Scientist: What surface of the target does this binder cover?

Colleague: Mostly one face of a helix and the strands beside it, a mix of aromatic and charged side chains. The target is a DUF4365 domain-containing protein from Actinomycetota.

Scientist: Here is the target's sequence: MDPFRLREFDAQLDYWLKQGYQIMADEVEGEIRLTVVFVARAGQSGKEREQLFWPLVPETLSMLTRRGIVVSRPRT

Every edit is in the 69-residue minibinder, which starts as: MNIERLSIAEQERILRRVLPRLERSARERRQFLFPFAAFADQGDPEGAEEILRRVLEESPEAARELARQ

Modelled complex:
């Protein structure tokens, strides 16, 4: 995996959590699907969501686990 | 363009001028802004610079226009 992509992932997680955004993660077809829920400033009623796909590797899992984010699995 | 000589604020201005020219949705363009903002907030100019460089590589036309300035 591109080392810069790992730095990017690590930095984004810190930034999103600092902003108060919710981060959820699940496994989709061997990848991590992140759902980031952006809370509108100033009491806006709408919430925006972004869905991002990241490689499912020990490094990305570790970055999520360190921050208390569990990757949900649809498996039996 | 030698973007590493630019301040973070100058890099952000360029990023915001180039992003609308990409063949991407508004949501996809935010995928460049978020990591740029993250790197800037954390005092990581090398990371911020790399985001801008990758955006300019996606739109060579916009990069050429900015170089003329």
């Amino acid at each position: 995996m591109d080392p810069f992509r790992l730095r990017e992932f690590d930095a984004q997680l810190d930034y999103w959590l600092k902003q108060g955004y919710q981060i959820m993660a699940d496994e989709v077809e061997g990848e991590i699907r992140l759902t980031v829920v952006f809370v509108a400033r100033a009491g806006q009623s709408g919430k925006e969501r972004e869905q991002l796909f990241w490689p499912l590797v020990p490094e990305t899992l570790s970055m999520l686990t360190r921050r208390g984010i569990v990757v949900s699995r649809p498996r039996t | 363009m030698n973007i590493e000589r630019l301040s973070i604020a100058e890099q952000e201005r360029i990023l915001r001028r180039v992003l609308p020219r990409l063949e991407r949705s508004a949501r996809e363009r935010r995928q460049f802004l978020f990591p740029f903002a993250a790197f800037a907030d954390q005092g990581d100019p090398e990371g911020a610079e790399e985001i801008l460089r990758r955006v300019l590589e996606e739109s060579p036309e916009a990069a050429r226009e900015l170089a003329r300035q």

Colleague: All the structures and binding effects we discuss are inferred by computation, not observed.

Scientist: Does alanine in place of Phe34, with valine in place of Pro35, make the starting design a weaker binder?

Colleague: No, predicted binding is about the same. On the binder's second helix, Phe34 rests against target Trp16 and Phe38, while alanine only grazes Gln12 and Tyr15. Valine keeps proline's contact with target Glu8 but loses Gln12. A new hydrogen bond from binder Arg27 to the target's Gln51 backbone may compensate.

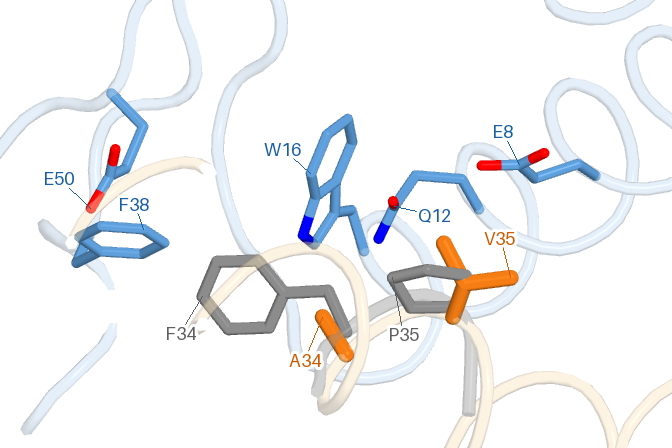
Alanine in place of Phe34 and valine in place of Pro35 near target Glu8, Trp16 and Phe38, with old side chains gray, new ones orange and target residues blue. Here and below, any dashes link polar atoms that lie close in one sampled model; a bond that most other predictions lack is treated as absent in the text.

Scientist: Can you tell me whether leucine in place of Phe34, with tyrosine in place of Ala38, improves or worsens binding?

Colleague: It worsens predicted binding, and no reliable pose emerges. Ala38 sits against target Ala11 and Tyr15, where a ring may not fit, though either edit could be responsible.

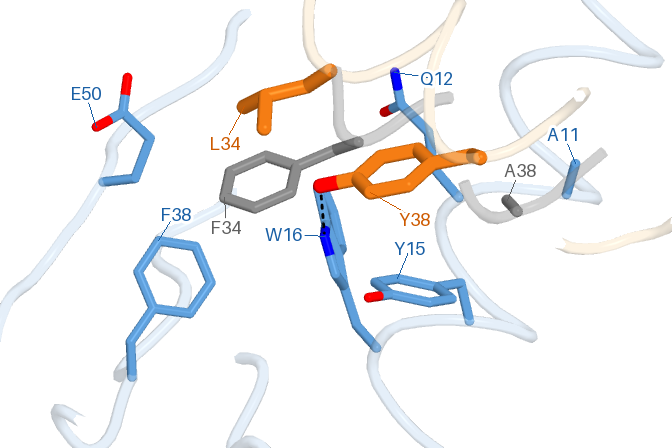
Leucine in place of Phe34 and tyrosine in place of Ala38, near target Ala11, Tyr15 and Trp16.

Scientist: Does alanine in place of Phe39, with valine in place of Glu50, improve binding, or is it a liability?

Colleague: It's a severe predicted liability, leaving the binder's placement uncertain. Phe39 lies against target Phe4, Arg7, Glu8 and Ala11, and the binder's Glu50 also meets that Phe4. Shrinking both probably uncovers this patch.

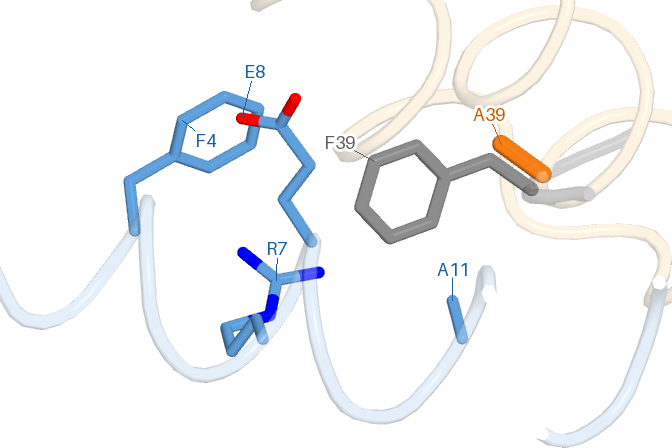
Alanine in place of Phe39, overlaid on the earlier pose by target Phe4, Arg7, Glu8 and Ala11.

Scientist: Is binding weaker with asparagine in place of Arg27, leucine in place of Ala38 and phenylalanine in place of Gln42?

Colleague: Yes, it's predicted to be far weaker, with no dependable structure. Arg27 forms a salt bridge with target Glu50, and Gln42 hydrogen-bonds to the target's Ala11 backbone. Losing those, or crowding the space around binder Ala38, could explain it.

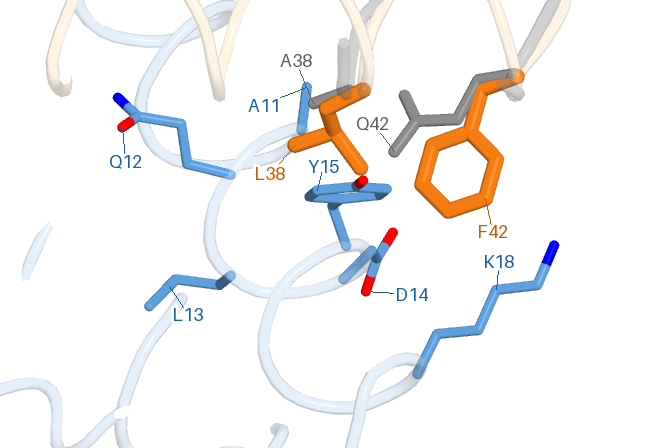
Leucine in place of Ala38 and phenylalanine in place of Gln42, overlaid on the earlier pose by target Ala11 and Tyr15.

Scientist: Do tyrosine in place of Arg27, phenylalanine in place of Gln31 and tyrosine in place of Phe39 improve or worsen binding?

Colleague: They greatly worsen computed binding, and the pose is unresolved. Arg27's charge goes, a ring replaces the glutamine touching target Leu52, and position 39 must accommodate a hydroxyl. Their effects can't be separated.

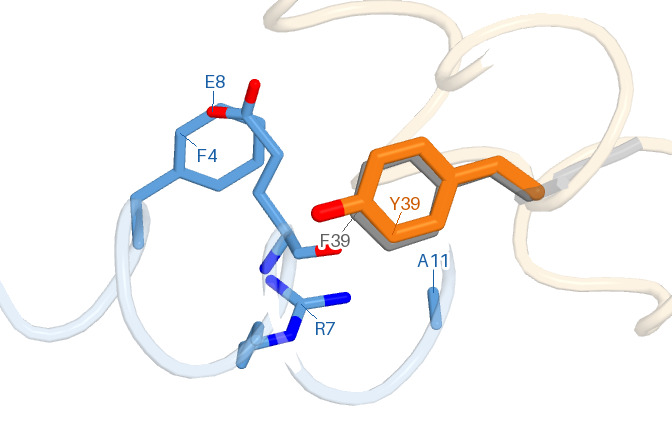
Tyrosine in place of Phe39, overlaid on the earlier pose by target Phe4 and Glu8.

Scientist: Are lysine in place of Arg21, isoleucine in place of Phe34 and glutamine in place of Asp41 an improvement or a liability?

Colleague: Neither; the prediction is neutral. Position 21 makes no lasting contact either way. Isoleucine keeps target Trp16 and trades Phe38 for Gln12. Glutamine exchanges a salt bridge with target Lys18 for a hydrogen bond to Gln19, perhaps an even trade.

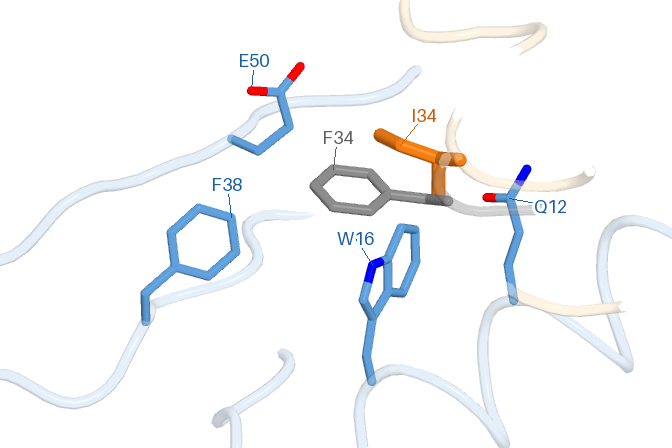
Isoleucine in place of Phe34, near target Gln12, Trp16 and Phe38.

Scientist: Does isoleucine in place of Arg30 make this a weaker binder?

Colleague: No, a stronger one by prediction, and it becomes the current lead. Arginine forms salt bridges with target Glu48 and Glu50. Isoleucine instead nestles against that Glu50, and binder Ala38 gains contact with target Gln12. Exposed salt bridges often contribute little, so compact nonpolar packing may be worth more here.

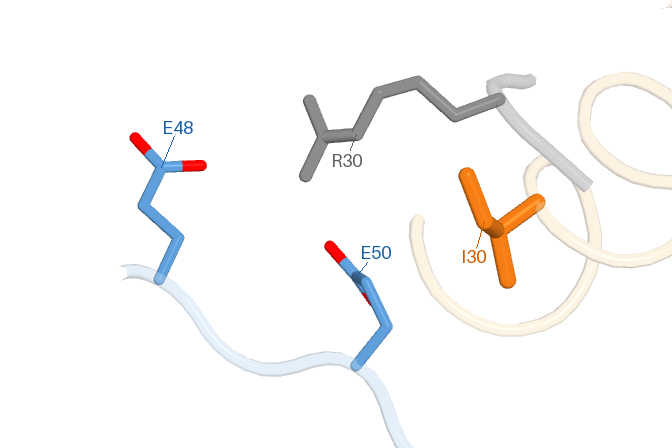
Isoleucine in place of Arg30, near target Glu48 and Glu50.

Scientist: Building on that, does asparagine in place of Gln31 improve or worsen binding?

Colleague: Neither; it looks neutral in the model. Glutamine only brushes target Leu52 in the current lead, so little seems lost when the shorter asparagine makes no stable contact.

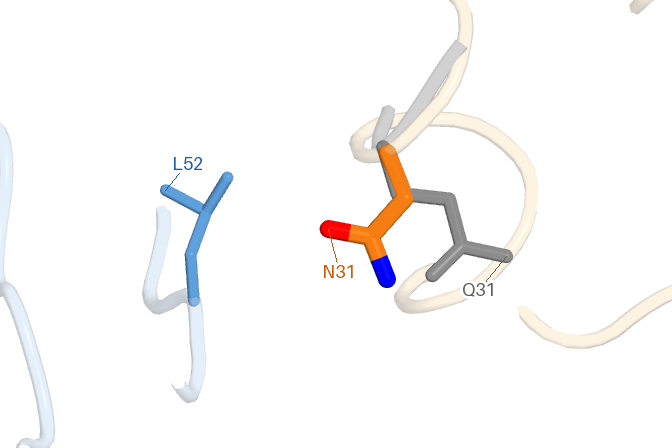
Asparagine in place of Gln31, near target Leu52.

Scientist: Does lysine in place of Phe34, with valine in place of Ile51, help, or is it a liability?

Colleague: It's a large predicted liability, without a trustworthy pose. Phe34 now touches target Trp16, Phe38 and Leu52, an unlikely home for a charge. Shortening Ile51 on the third helix may also loosen its hold on target Phe4.

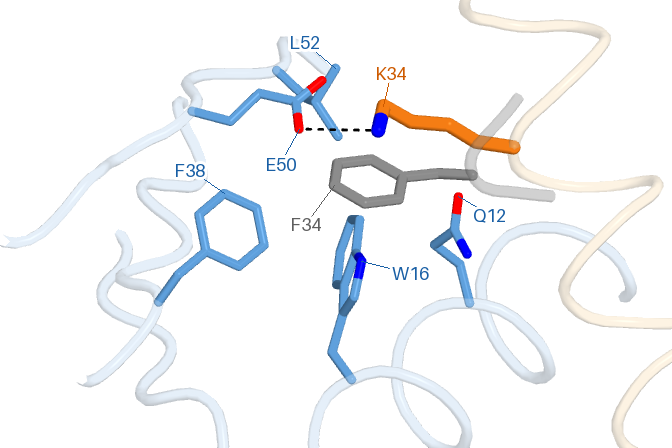
Lysine in place of Phe34, near target Trp16, Phe38 and Leu52.

Scientist: Does tyrosine in place of Phe34 weaken binding?

Colleague: No, expected binding is essentially unchanged. The ring loses target Leu52 but still meets Trp16 and Phe38, and its hydroxyl finds no partner on the target.

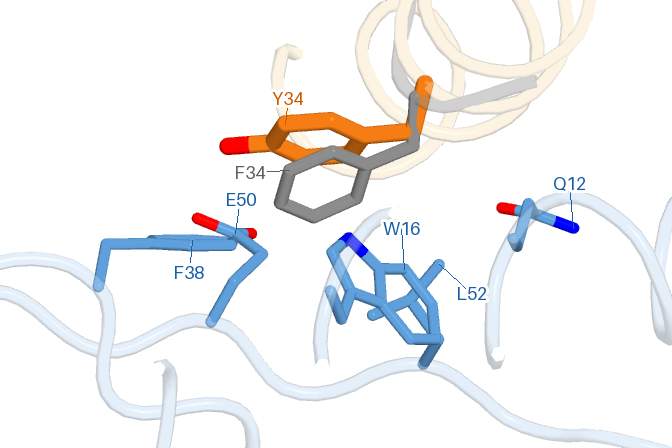
Tyrosine in place of Phe34, near target Trp16, Phe38 and Leu52.

Scientist: Can you tell me whether arginine in place of Phe39 improves or worsens binding?

Colleague: It sharply worsens modelled binding, and no convincing complex forms. This single edit shows that position 39 matters. Its ring fits among target Phe4, Arg7, Glu8 and Ala11, packing that a flexible, charged chain probably can't reproduce.

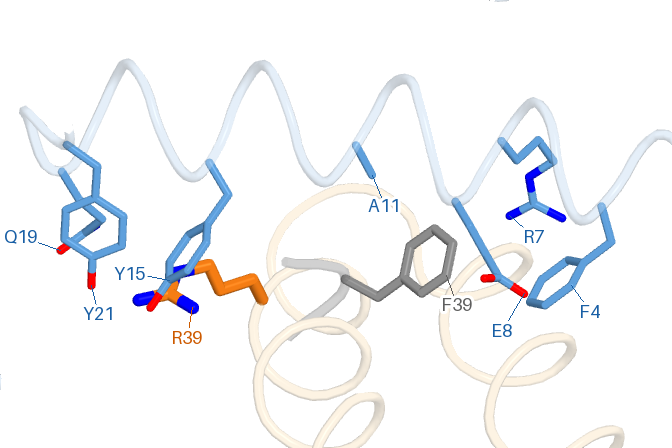
Arginine in place of Phe39, overlaid on the earlier pose by target Phe4, Arg7 and Ala11.

Scientist: Is asparagine in place of Gln31, with glutamine in place of Phe34, a benefit or a liability?

Colleague: A liability, the prediction says. Asparagine only skims target Glu8 and Leu52. Glutamine hydrogen-bonds to target Trp16 but gives up the ring's hydrophobic contacts, the likelier cause since the asparagine alone is neutral.

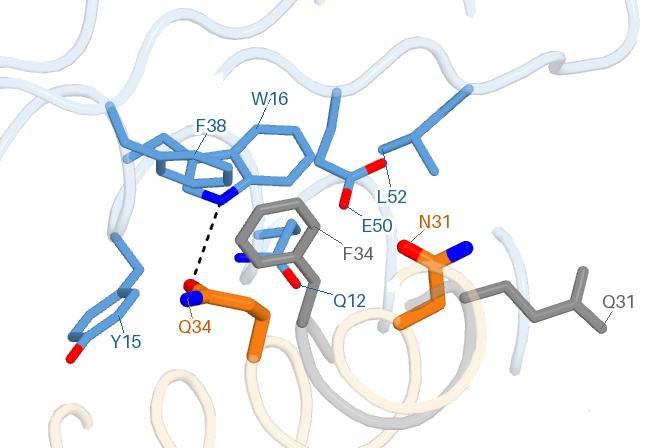
Asparagine in place of Gln31 and glutamine in place of Phe34, near target Trp16 and Leu52.

Scientist: Do leucine in place of Arg27, glutamine in place of Phe34 and glutamate in place of Asp41 make a weaker binder?

Colleague: Yes, much weaker as computed, with no settled pose. Arg27 only grazes target Gln51 here. Losing the ring may combine with disturbing Asp41's fit against target Tyr15 and Lys18.

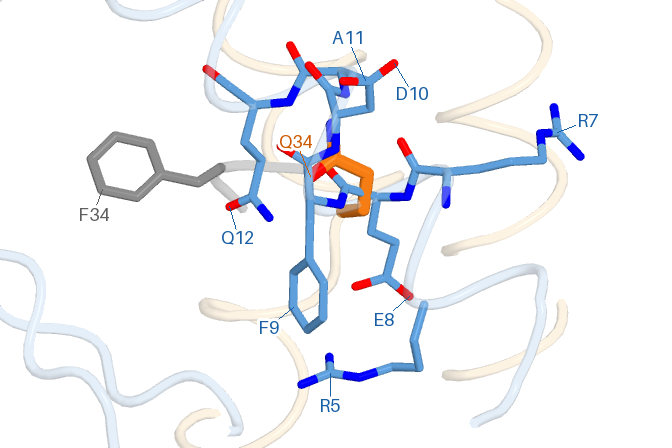
Glutamine in place of Phe34, overlaid on the earlier pose with target Glu8, Ala11 and Gln12.

Scientist: Does valine in place of Phe34 improve or worsen binding?

Colleague: It worsens predicted binding. Valine touches target Tyr15 and Trp16 but loses Phe38 and Leu52, and binder Arg27 replaces Ile30 against target Glu50. Size alone can't explain it, since alanine and isoleucine are tolerated in earlier combinations. The lost Ile30 contact may matter.

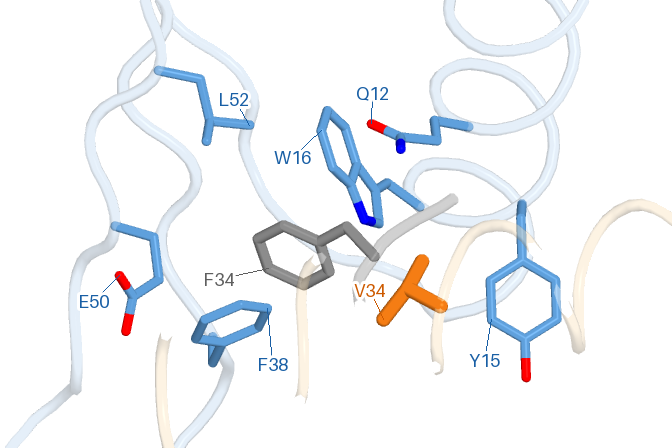
Valine in place of Phe34, near target Tyr15, Trp16 and Phe38.

Scientist: Do asparagine in place of Gln31, tyrosine in place of Phe34 and histidine in place of Pro45 improve binding, or are they a liability?

Colleague: They improve predicted binding, and all three join the current lead. Asparagine now hydrogen-bonds to the target's Phe53 backbone and to Trp54, which it also leans on. Tyrosine keeps phenylalanine's contacts, adds target Gln12 and hydrogen-bonds to target Glu50. Binder Arg27 gains a salt bridge with target Glu31.

The first two edits are each neutral alone, so they may cooperate. Position 45 has no persistent target contact before or after, but removing proline there could shift the helices.

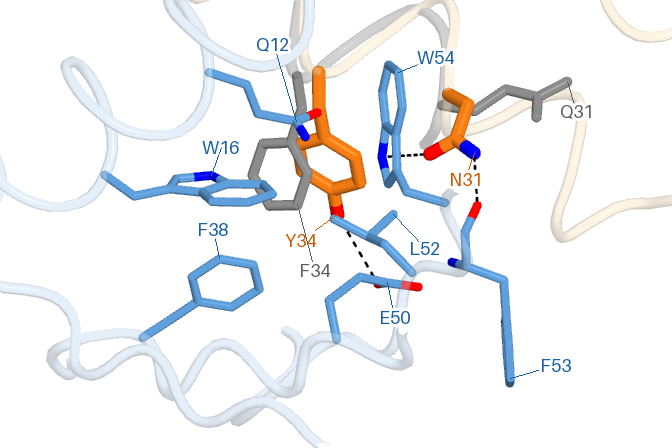
Asparagine in place of Gln31 and tyrosine in place of Phe34, near target Trp16, Glu50, Phe53 and Trp54.

Scientist: Does threonine in place of Ile51 make that a weaker binder?

Colleague: Yes, far weaker in the model. Isoleucine presses against target Phe4 and Glu8, whereas threonine offers only a hydrogen bond to Glu8. That apparently can't repay the lost nonpolar cover.

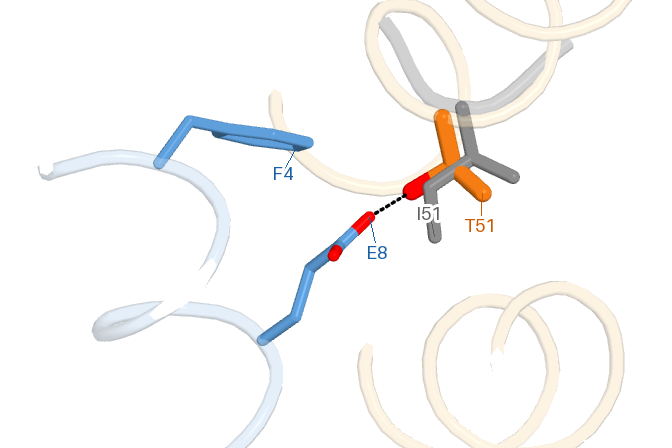
Threonine in place of Ile51, near target Phe4 and Glu8.

Scientist: Does glutamine in place of Asn31, with arginine in place of Gln42, improve or worsen binding?

Colleague: It's expected to worsen it. Position 31 loses its hydrogen bonds to target Phe53 and Trp54. Arginine gains salt bridges with target Asp10 and Asp14, but drops the Ala11 backbone bond and approaches the target's like-charged Arg67. The new bridges seem insufficient to offset those costs.

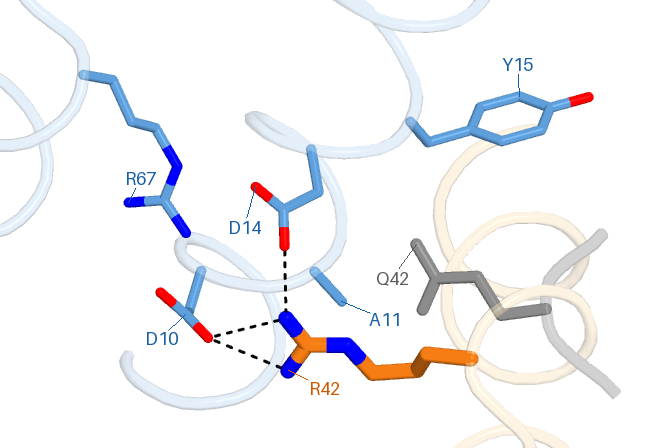
Arginine in place of Gln42, near target Asp10, Asp14 and Arg67.

Scientist: Is glycine in place of Pro35, with valine in place of Leu66, an improvement or a liability?

Colleague: A predicted improvement, and both enter the current lead. Proline sits against target Glu8 and Gln12, which glycine hardly reaches. Binder Asn31 gains hydrogen bonds to that Gln12, though Tyr34 loses touch with it and with target Leu52. Glycine may make room for those bonds. Position 66 stays off the interface, but its contribution can't be excluded.

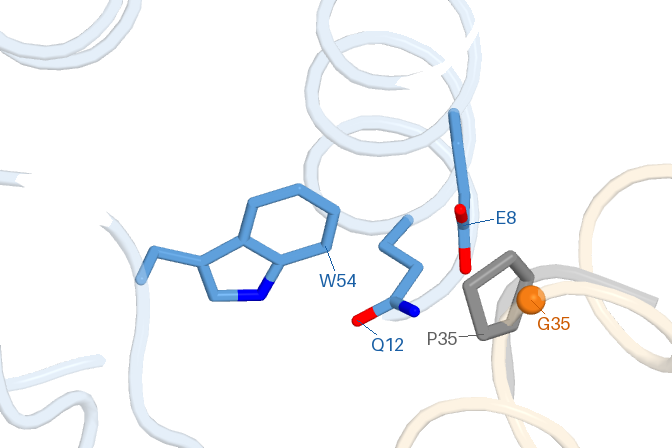
Glycine in place of Pro35, near target Glu8, Gln12 and Trp54.

Scientist: Does tyrosine in place of Asp41 weaken binding?

Colleague: No, computed binding is about the same, so aspartate stays. Both touch target Tyr15, and tyrosine's packing against target Lys18 seems to make up for the salt bridge lost there.

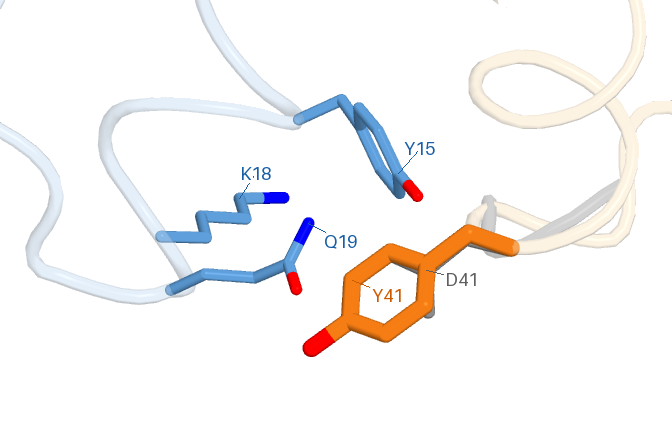
Tyrosine in place of Asp41, near target Tyr15 and Lys18.

Scientist: Which design is best overall?

Colleague: The one carrying Ile30, Asn31, Tyr34, Gly35, His45 and Val66, predicted to bind far better than the start: MNIERLSIAEQERILRRVLPRLERSARERINFLYGFAAFADQGDHEGAEEILRRVLEESPEAAREVARQ

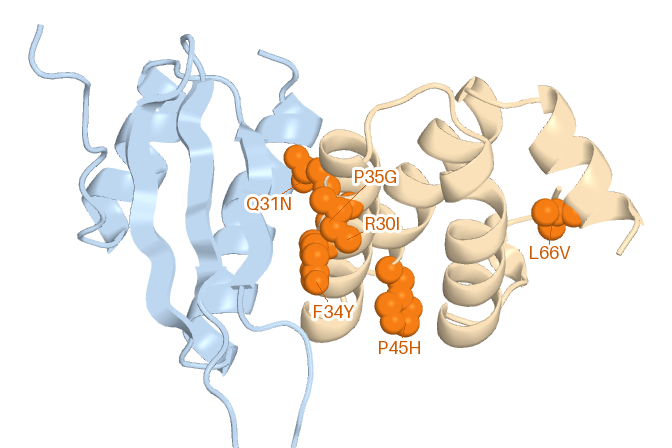
The final complex, with the target pale blue, the binder pale orange and side chains that differ from the start as orange spheres.

Scientist: So what does this target want from a binder?

Colleague: The predictions favor hydrophobic cover around target Phe4, supplied by binder Phe39 and Ile51. Along the target's helix, they favor keeping the binder's small Ala38 and hydrogen-bonding Gln42, and adding Gly35, though that evidence comes from combined edits. Binder position 41 is more tolerant.

Toward the strands, they favor nonpolar Ile30 on the binder, with Asn31 and Tyr34 together providing hydrogen bonds while a ring stays against target Trp16. They disfavor arginine at binder position 39, threonine at 51 and valine at 34, and probably bulk at 38 and lysine or glutamine at 34. Above all, they favor adding polar contacts while preserving the hydrophobic packing.